# Mutating a nanobody against bacterial acylphosphatase

The starting design is a nanobody (VHH) that meets its target, a bacterial acylphosphatase, mostly through CDR2. Every structure and outcome here is computed, and none comes from an assay.

Target: MNEDIYAVNLYVSGRVQGVGFRFYTVRVAKRFGITGWVRNLYDGRVEIYAEGRKPNVQGFIEEIKVGPPSAHVSNVVEHWKKIPKHHFGDFSITF

Starting nanobody: QVQLQESGGGLVQPGGSLRLSCAASGTISSILHAGWYRQAPGKERELVASISRVDIIEYAESVEGRFTISRDNVKNTLYLQMNSLKPEDTAMYYCRDRLSQSWGQGTQVTVSS

Numbering runs sequentially along each chain, with no antibody scheme. The binder's CDR2 lies across helical target residues, including Y24, R27, V28, R31, F32 and E63. Binder H33 in CDR1 reaches target E63 and V66, while R98 in CDR3 meets the target's G67–P69 loop. Binder L47, S50 and E58 gather around that loop's P69.

All mutations are in the binder. Each mutant is built on and compared with the template, meaning the best design so far.

## 1. R53D+D55L

In CDR2, R53 forms a salt bridge with target E63, and D55 makes a backbone hydrogen bond to target R31. There is reason to expect that R53D+D55L makes binding much weaker, so the template stays. The model cannot place this mutant reliably. An aspartate facing a glutamate could turn attraction into repulsion, though the leucine may share the blame.

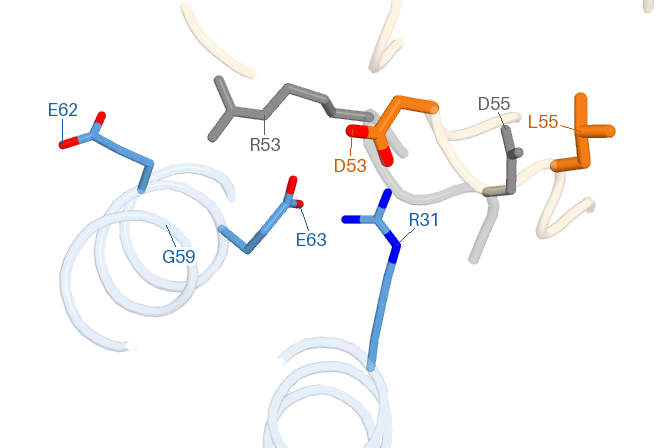
R53D+D55L near target R31, E62 and E63, with old side chains gray, new ones orange and target residues blue. Here and below, any dashes link polar atoms that lie close in one sampled model; a bond that most other predictions lack is treated as absent in the text.

## 2. L32R+H33F

In CDR1, L32 has no consistent target contact, while H33 hydrogen-bonds to target E63 and touches V66. In silico, L32R+H33F should raise affinity, and this mutant becomes the template.

R32 also makes no lasting contact, but F33 rests against E63 and V66. Binder S52 and the V54 backbone gain hydrogen bonds to E63, while binder I56 loses touch with target V28. A greasier ring may suit V66 and leave E63 to other partners, but this pair alone cannot assign the credit.

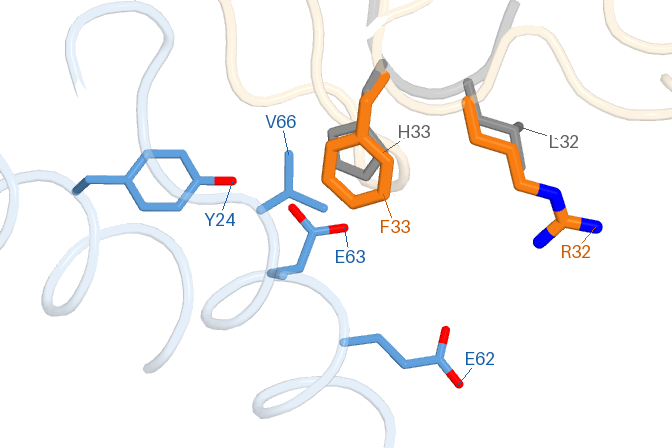
L32R+H33F beside target Y24, E62, E63 and V66.

## 3. E58D

CDR2 residue E58 leans on target P69. With E58D, predicted binding goes up, and the mutation is carried forward. D58 keeps the proline contact and adds a salt bridge to target R27. The charge is unchanged, so the shorter side chain probably just positions its carboxylate better.

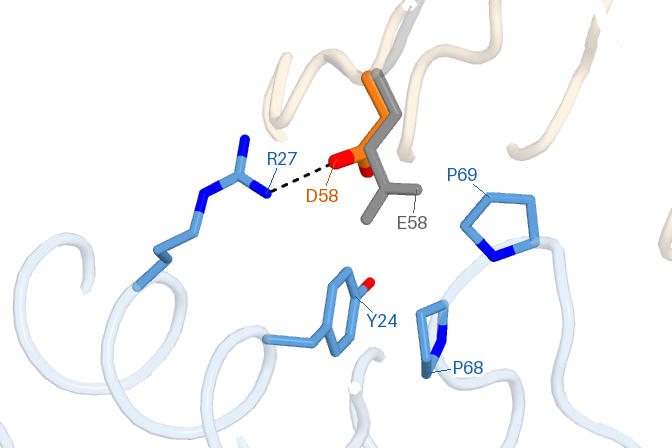
E58D with target R27, P68 and P69.

## 4. R53Y

In this template, R53 forms salt bridges with target E62 and E63 and hydrogen-bonds to the target's G59 backbone. The R53Y variant is predicted to be a worse binder than the template and is dropped.

Y53 makes only a backbone hydrogen bond to E63, and binder I56 replaces V54 in nestling against target R31. The likely cost is the positive charge lost beside two glutamates.

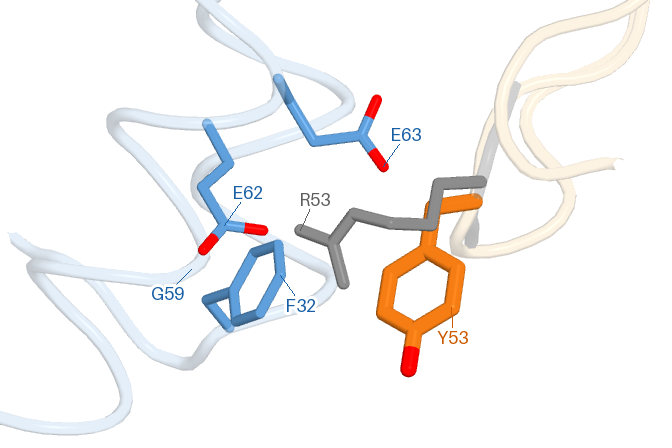
R53Y near target G59, E62 and E63.

## 5. S52W

S52, in CDR2, hydrogen-bonds to target E63. If the binder is given S52W, it will likely bind far worse. No dependable docked arrangement emerges. Tryptophan removes the hydroxyl and is presumably too bulky for this spot.

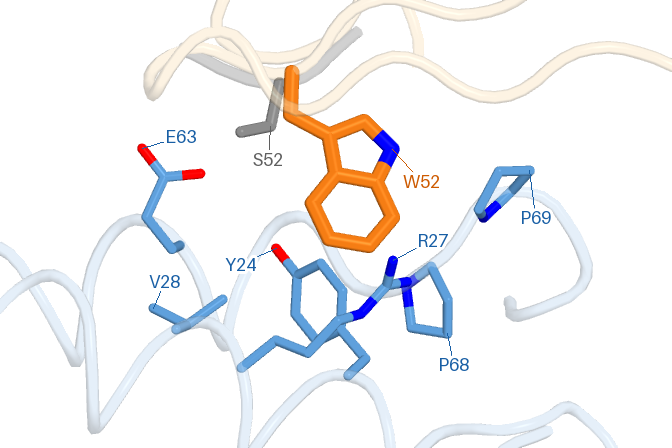
S52W among target Y24, R27, V28 and E63.

## 6. S52N+I57E

This pair replaces S52, the partner of target E63, and CDR2 residue I57, which makes a backbone hydrogen bond to target R27. We can expect S52N+I57E to make binding much weaker. The binder's placement becomes uncertain. Asparagine can donate hydrogen bonds but may not fit where serine does, although its effect cannot be separated from that of I57E.

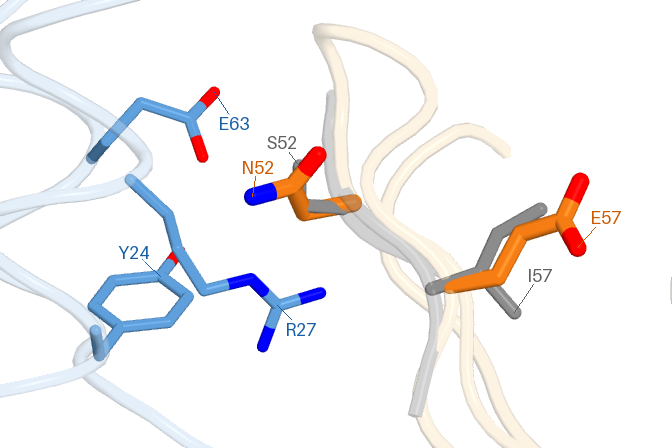
S52N+I57E laid onto the template's pose, with target Y24, R27 and E63.

## 7. V54A

V54, in CDR2, touches target R31, F32 and E63, with backbone hydrogen bonds to R31 and E63. Computationally, V54A should raise affinity, giving a new template.

A54 keeps both hydrogen bonds and still touches F32 and E63, while binder I56 picks up contact with R31. Binder R53 loses its G59 hydrogen bond and E63 salt bridge, so the contacts do not fully explain the gain. Perhaps a smaller side chain lets the loop seat more comfortably.

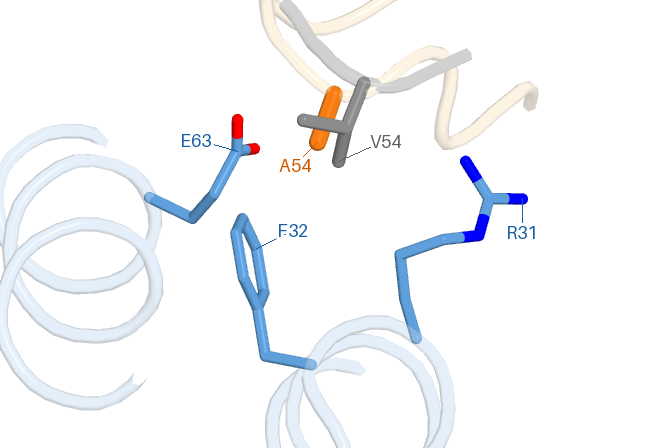
V54A against target R31, F32 and E63.

## 8. A54N+D58W

A54 sits against target F32 and E63, and D58 pairs with target R27 beside P69. With A54N+D58W, modelled binding goes down sharply, and the complex has no trustworthy geometry. Asparagine may crowd position 54, and tryptophan cannot make the salt bridge. Either could be responsible.

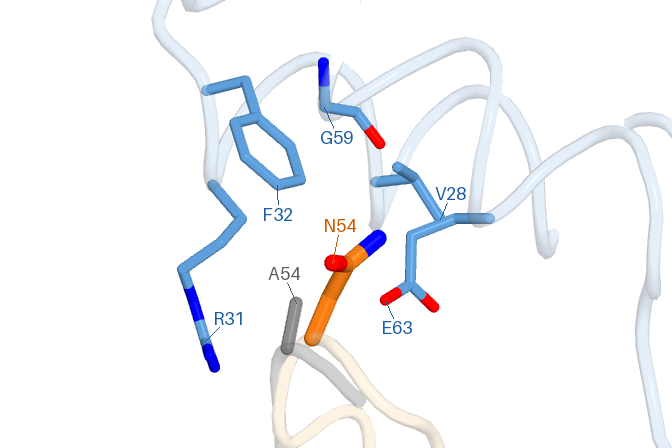
A54N laid onto the template's pose, near target R31, F32 and E63.

## 9. I56T

CDR2 residue I56 lies among target Y24, R27, V28 and R31. The I56T variant is predicted to be a far worse binder than the template, and the model finds no convincing way to dock it. The ring, the valine and the arginine stems offer a largely nonpolar surface, which the smaller, polar threonine probably covers poorly.

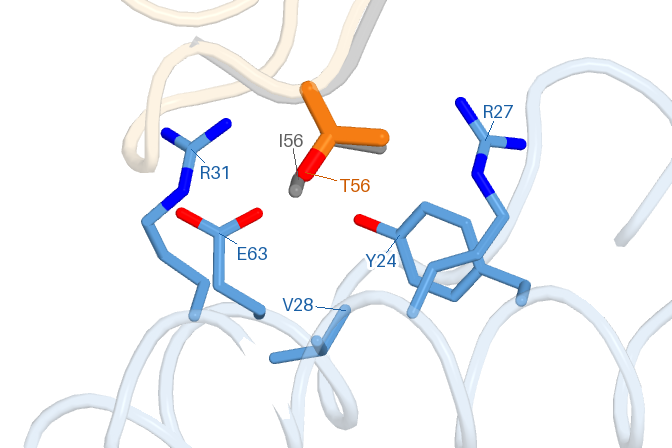
I56T laid onto the template's pose, with target Y24, R27, V28 and R31.

## 10. D58P

D58 supplies a salt bridge to target R27 and a contact with P69. Given D58P, the binder will likely bind much worse. Its position on the target is left unresolved. Proline removes both the charge and the backbone NH, so it may distort the strand as well as break the ion pair.

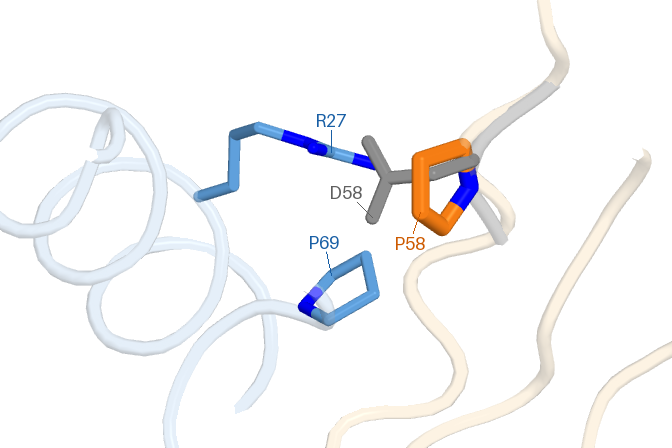
D58P laid onto the template's pose, beside target R27 and P69.

## 11. L99S

L99, in CDR3, only grazes target V66. There is reason to expect that L99S makes binding weaker, so it is not kept. S99 has no persistent target contact, and binder I56 loses touch with target R31. So marginal a contact explains little, but leucine may help support the neighbouring R98.

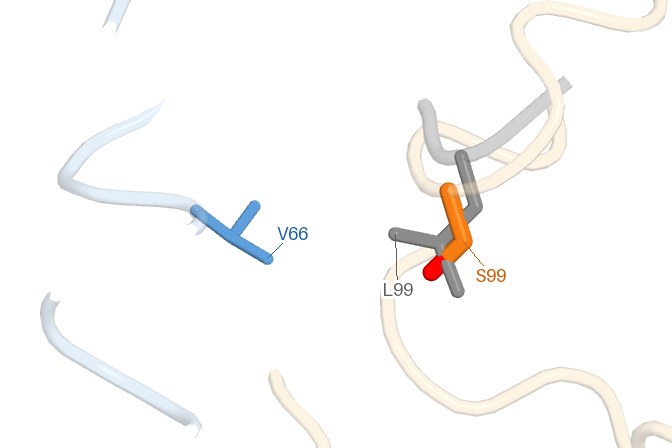
L99S near target V66.

## 12. I56V+D58Y

I56 covers target Y24, R27, V28 and R31, while D58 holds R27 and touches P69. In silico, I56V+D58Y should lower affinity greatly.

V56 keeps Y24, R27 and V28 but misses R31. Y58 lies against Y24 and P69, with no salt bridge, and binder D55 gains a backbone hydrogen bond to R31. The new contacts apparently cannot make up for the lost ones, though neither mutation is isolated here.

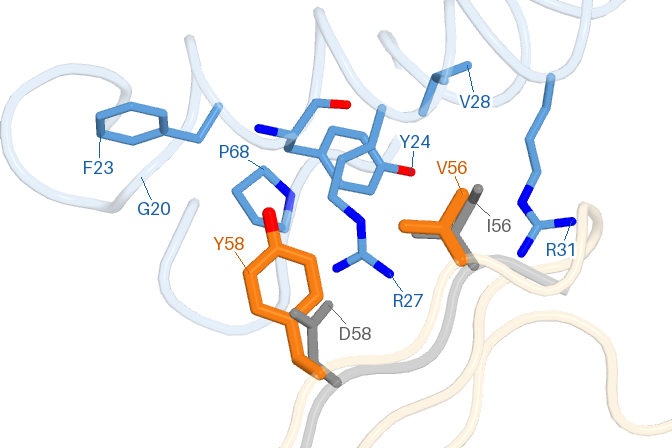
I56V+D58Y with target Y24, R27, V28 and R31.

## 13. F33H

F33 rests against target E63 and V66, and this mutation restores the original histidine while keeping binder R32. With F33H, computed binding goes down steeply.

H33 touches only V66, and binder S50 loses contact with target P69. This isolates position 33 and suggests that phenylalanine drove the gain in mutant 2, probably as a larger, less polar ring.

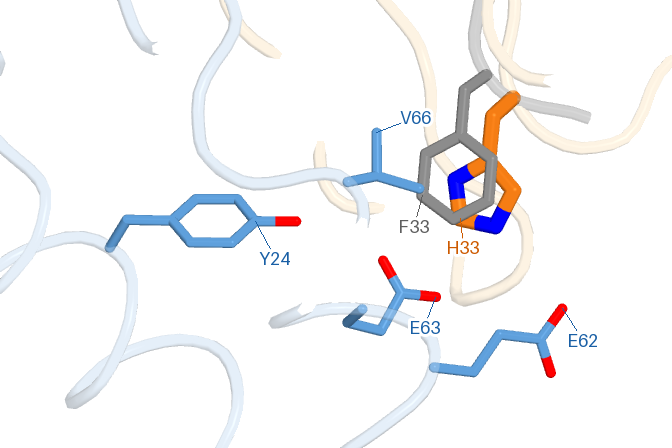
F33H beside target E63 and V66.

## 14. F33V

Here valine replaces the same ring over target E63 and V66. The F33V variant is expected to be a far worse binder than the template, and it yields no credible complex. Being nonpolar is apparently not enough. Together with the histidine result, this points to a need for both reach and hydrophobicity.

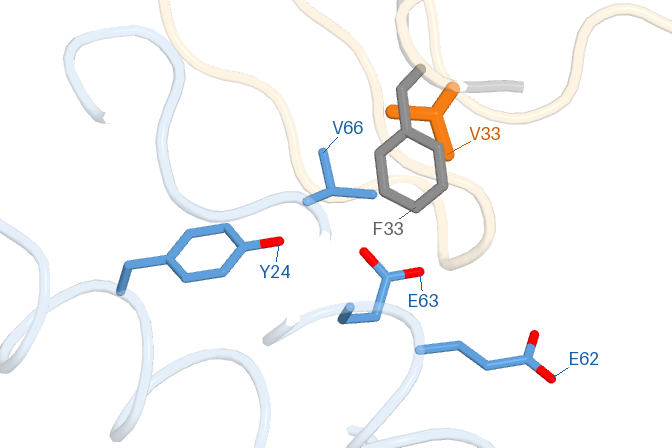
F33V near target Y24, E63 and V66.

## 15. R98F

R98, in CDR3, hydrogen-bonds to the backbone of target V66, G67 and P68 and lies against P69. With R98F, the binder will likely bind far worse. The prediction does not settle on a binding mode. Arginine can donate to several backbone carbonyls where a helix ends, whereas phenylalanine could at best replace the proline contact.

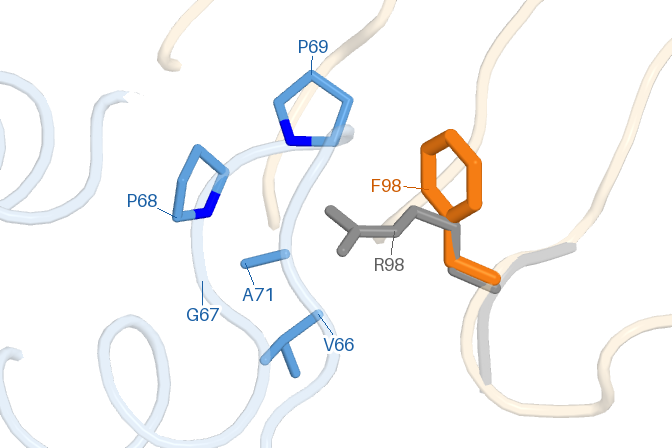
R98F laid onto the template's pose, with target V66, G67, P68 and P69.

## 16. S52R

S52 still hydrogen-bonds to target E63. There is reason to expect that S52R makes binding much weaker. Again no reliable placement is found. Arginine complements glutamate in charge, but this result and the tryptophan and asparagine mutants all fit the idea that there is room only for a small residue.

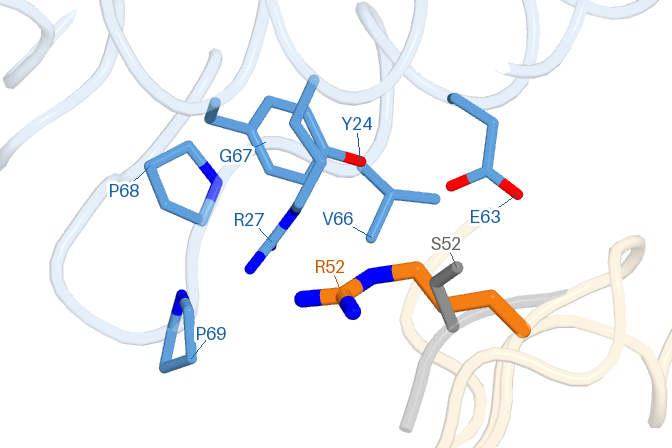
S52R among target Y24, R27, E63 and V66.

## What this target wants from a binder

The best design is mutant 7, which carries L32R+H33F+V54A+E58D. It is predicted to bind far better than the start, though confidence in its interface is only moderate.

Final nanobody: QVQLQESGGGLVQPGGSLRLSCAASGTISSIRFAGWYRQAPGKERELVASISRADIIDYAESVEGRFTISRDNVKNTLYLQMNSLKPEDTAMYYCRDRLSQSWGQGTQVTVSS

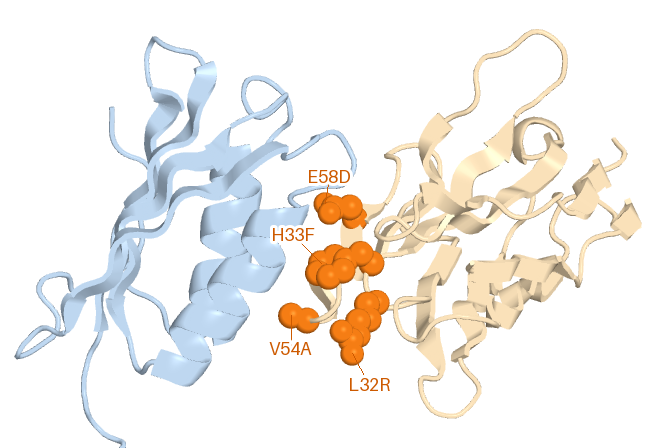
The whole final complex, with the target pale blue, the binder pale orange and the side chains that differ from the start as orange spheres.

The predictions favor a closely fitted CDR2: a small hydroxyl at binder position 52 for target E63, arginine at 53 for E62, and alanine at 54 against F32. They favor isoleucine at 56 across Y24, R27, V28 and R31, and aspartate at 58 to pair with R27.

On either side of CDR2, they favor phenylalanine at 33 over target E63 and V66, and arginine at 98 for the V66–P68 backbone. Binder L47 and S50 also touch target P69 but remain untested, and R32 has no demonstrated benefit of its own.

The predictions argue against enlarging position 52, removing the charge at 53, 58 or 98, and putting smaller or more polar residues at 33 or 56. Even the peripheral L99 looks better kept than swapped for serine.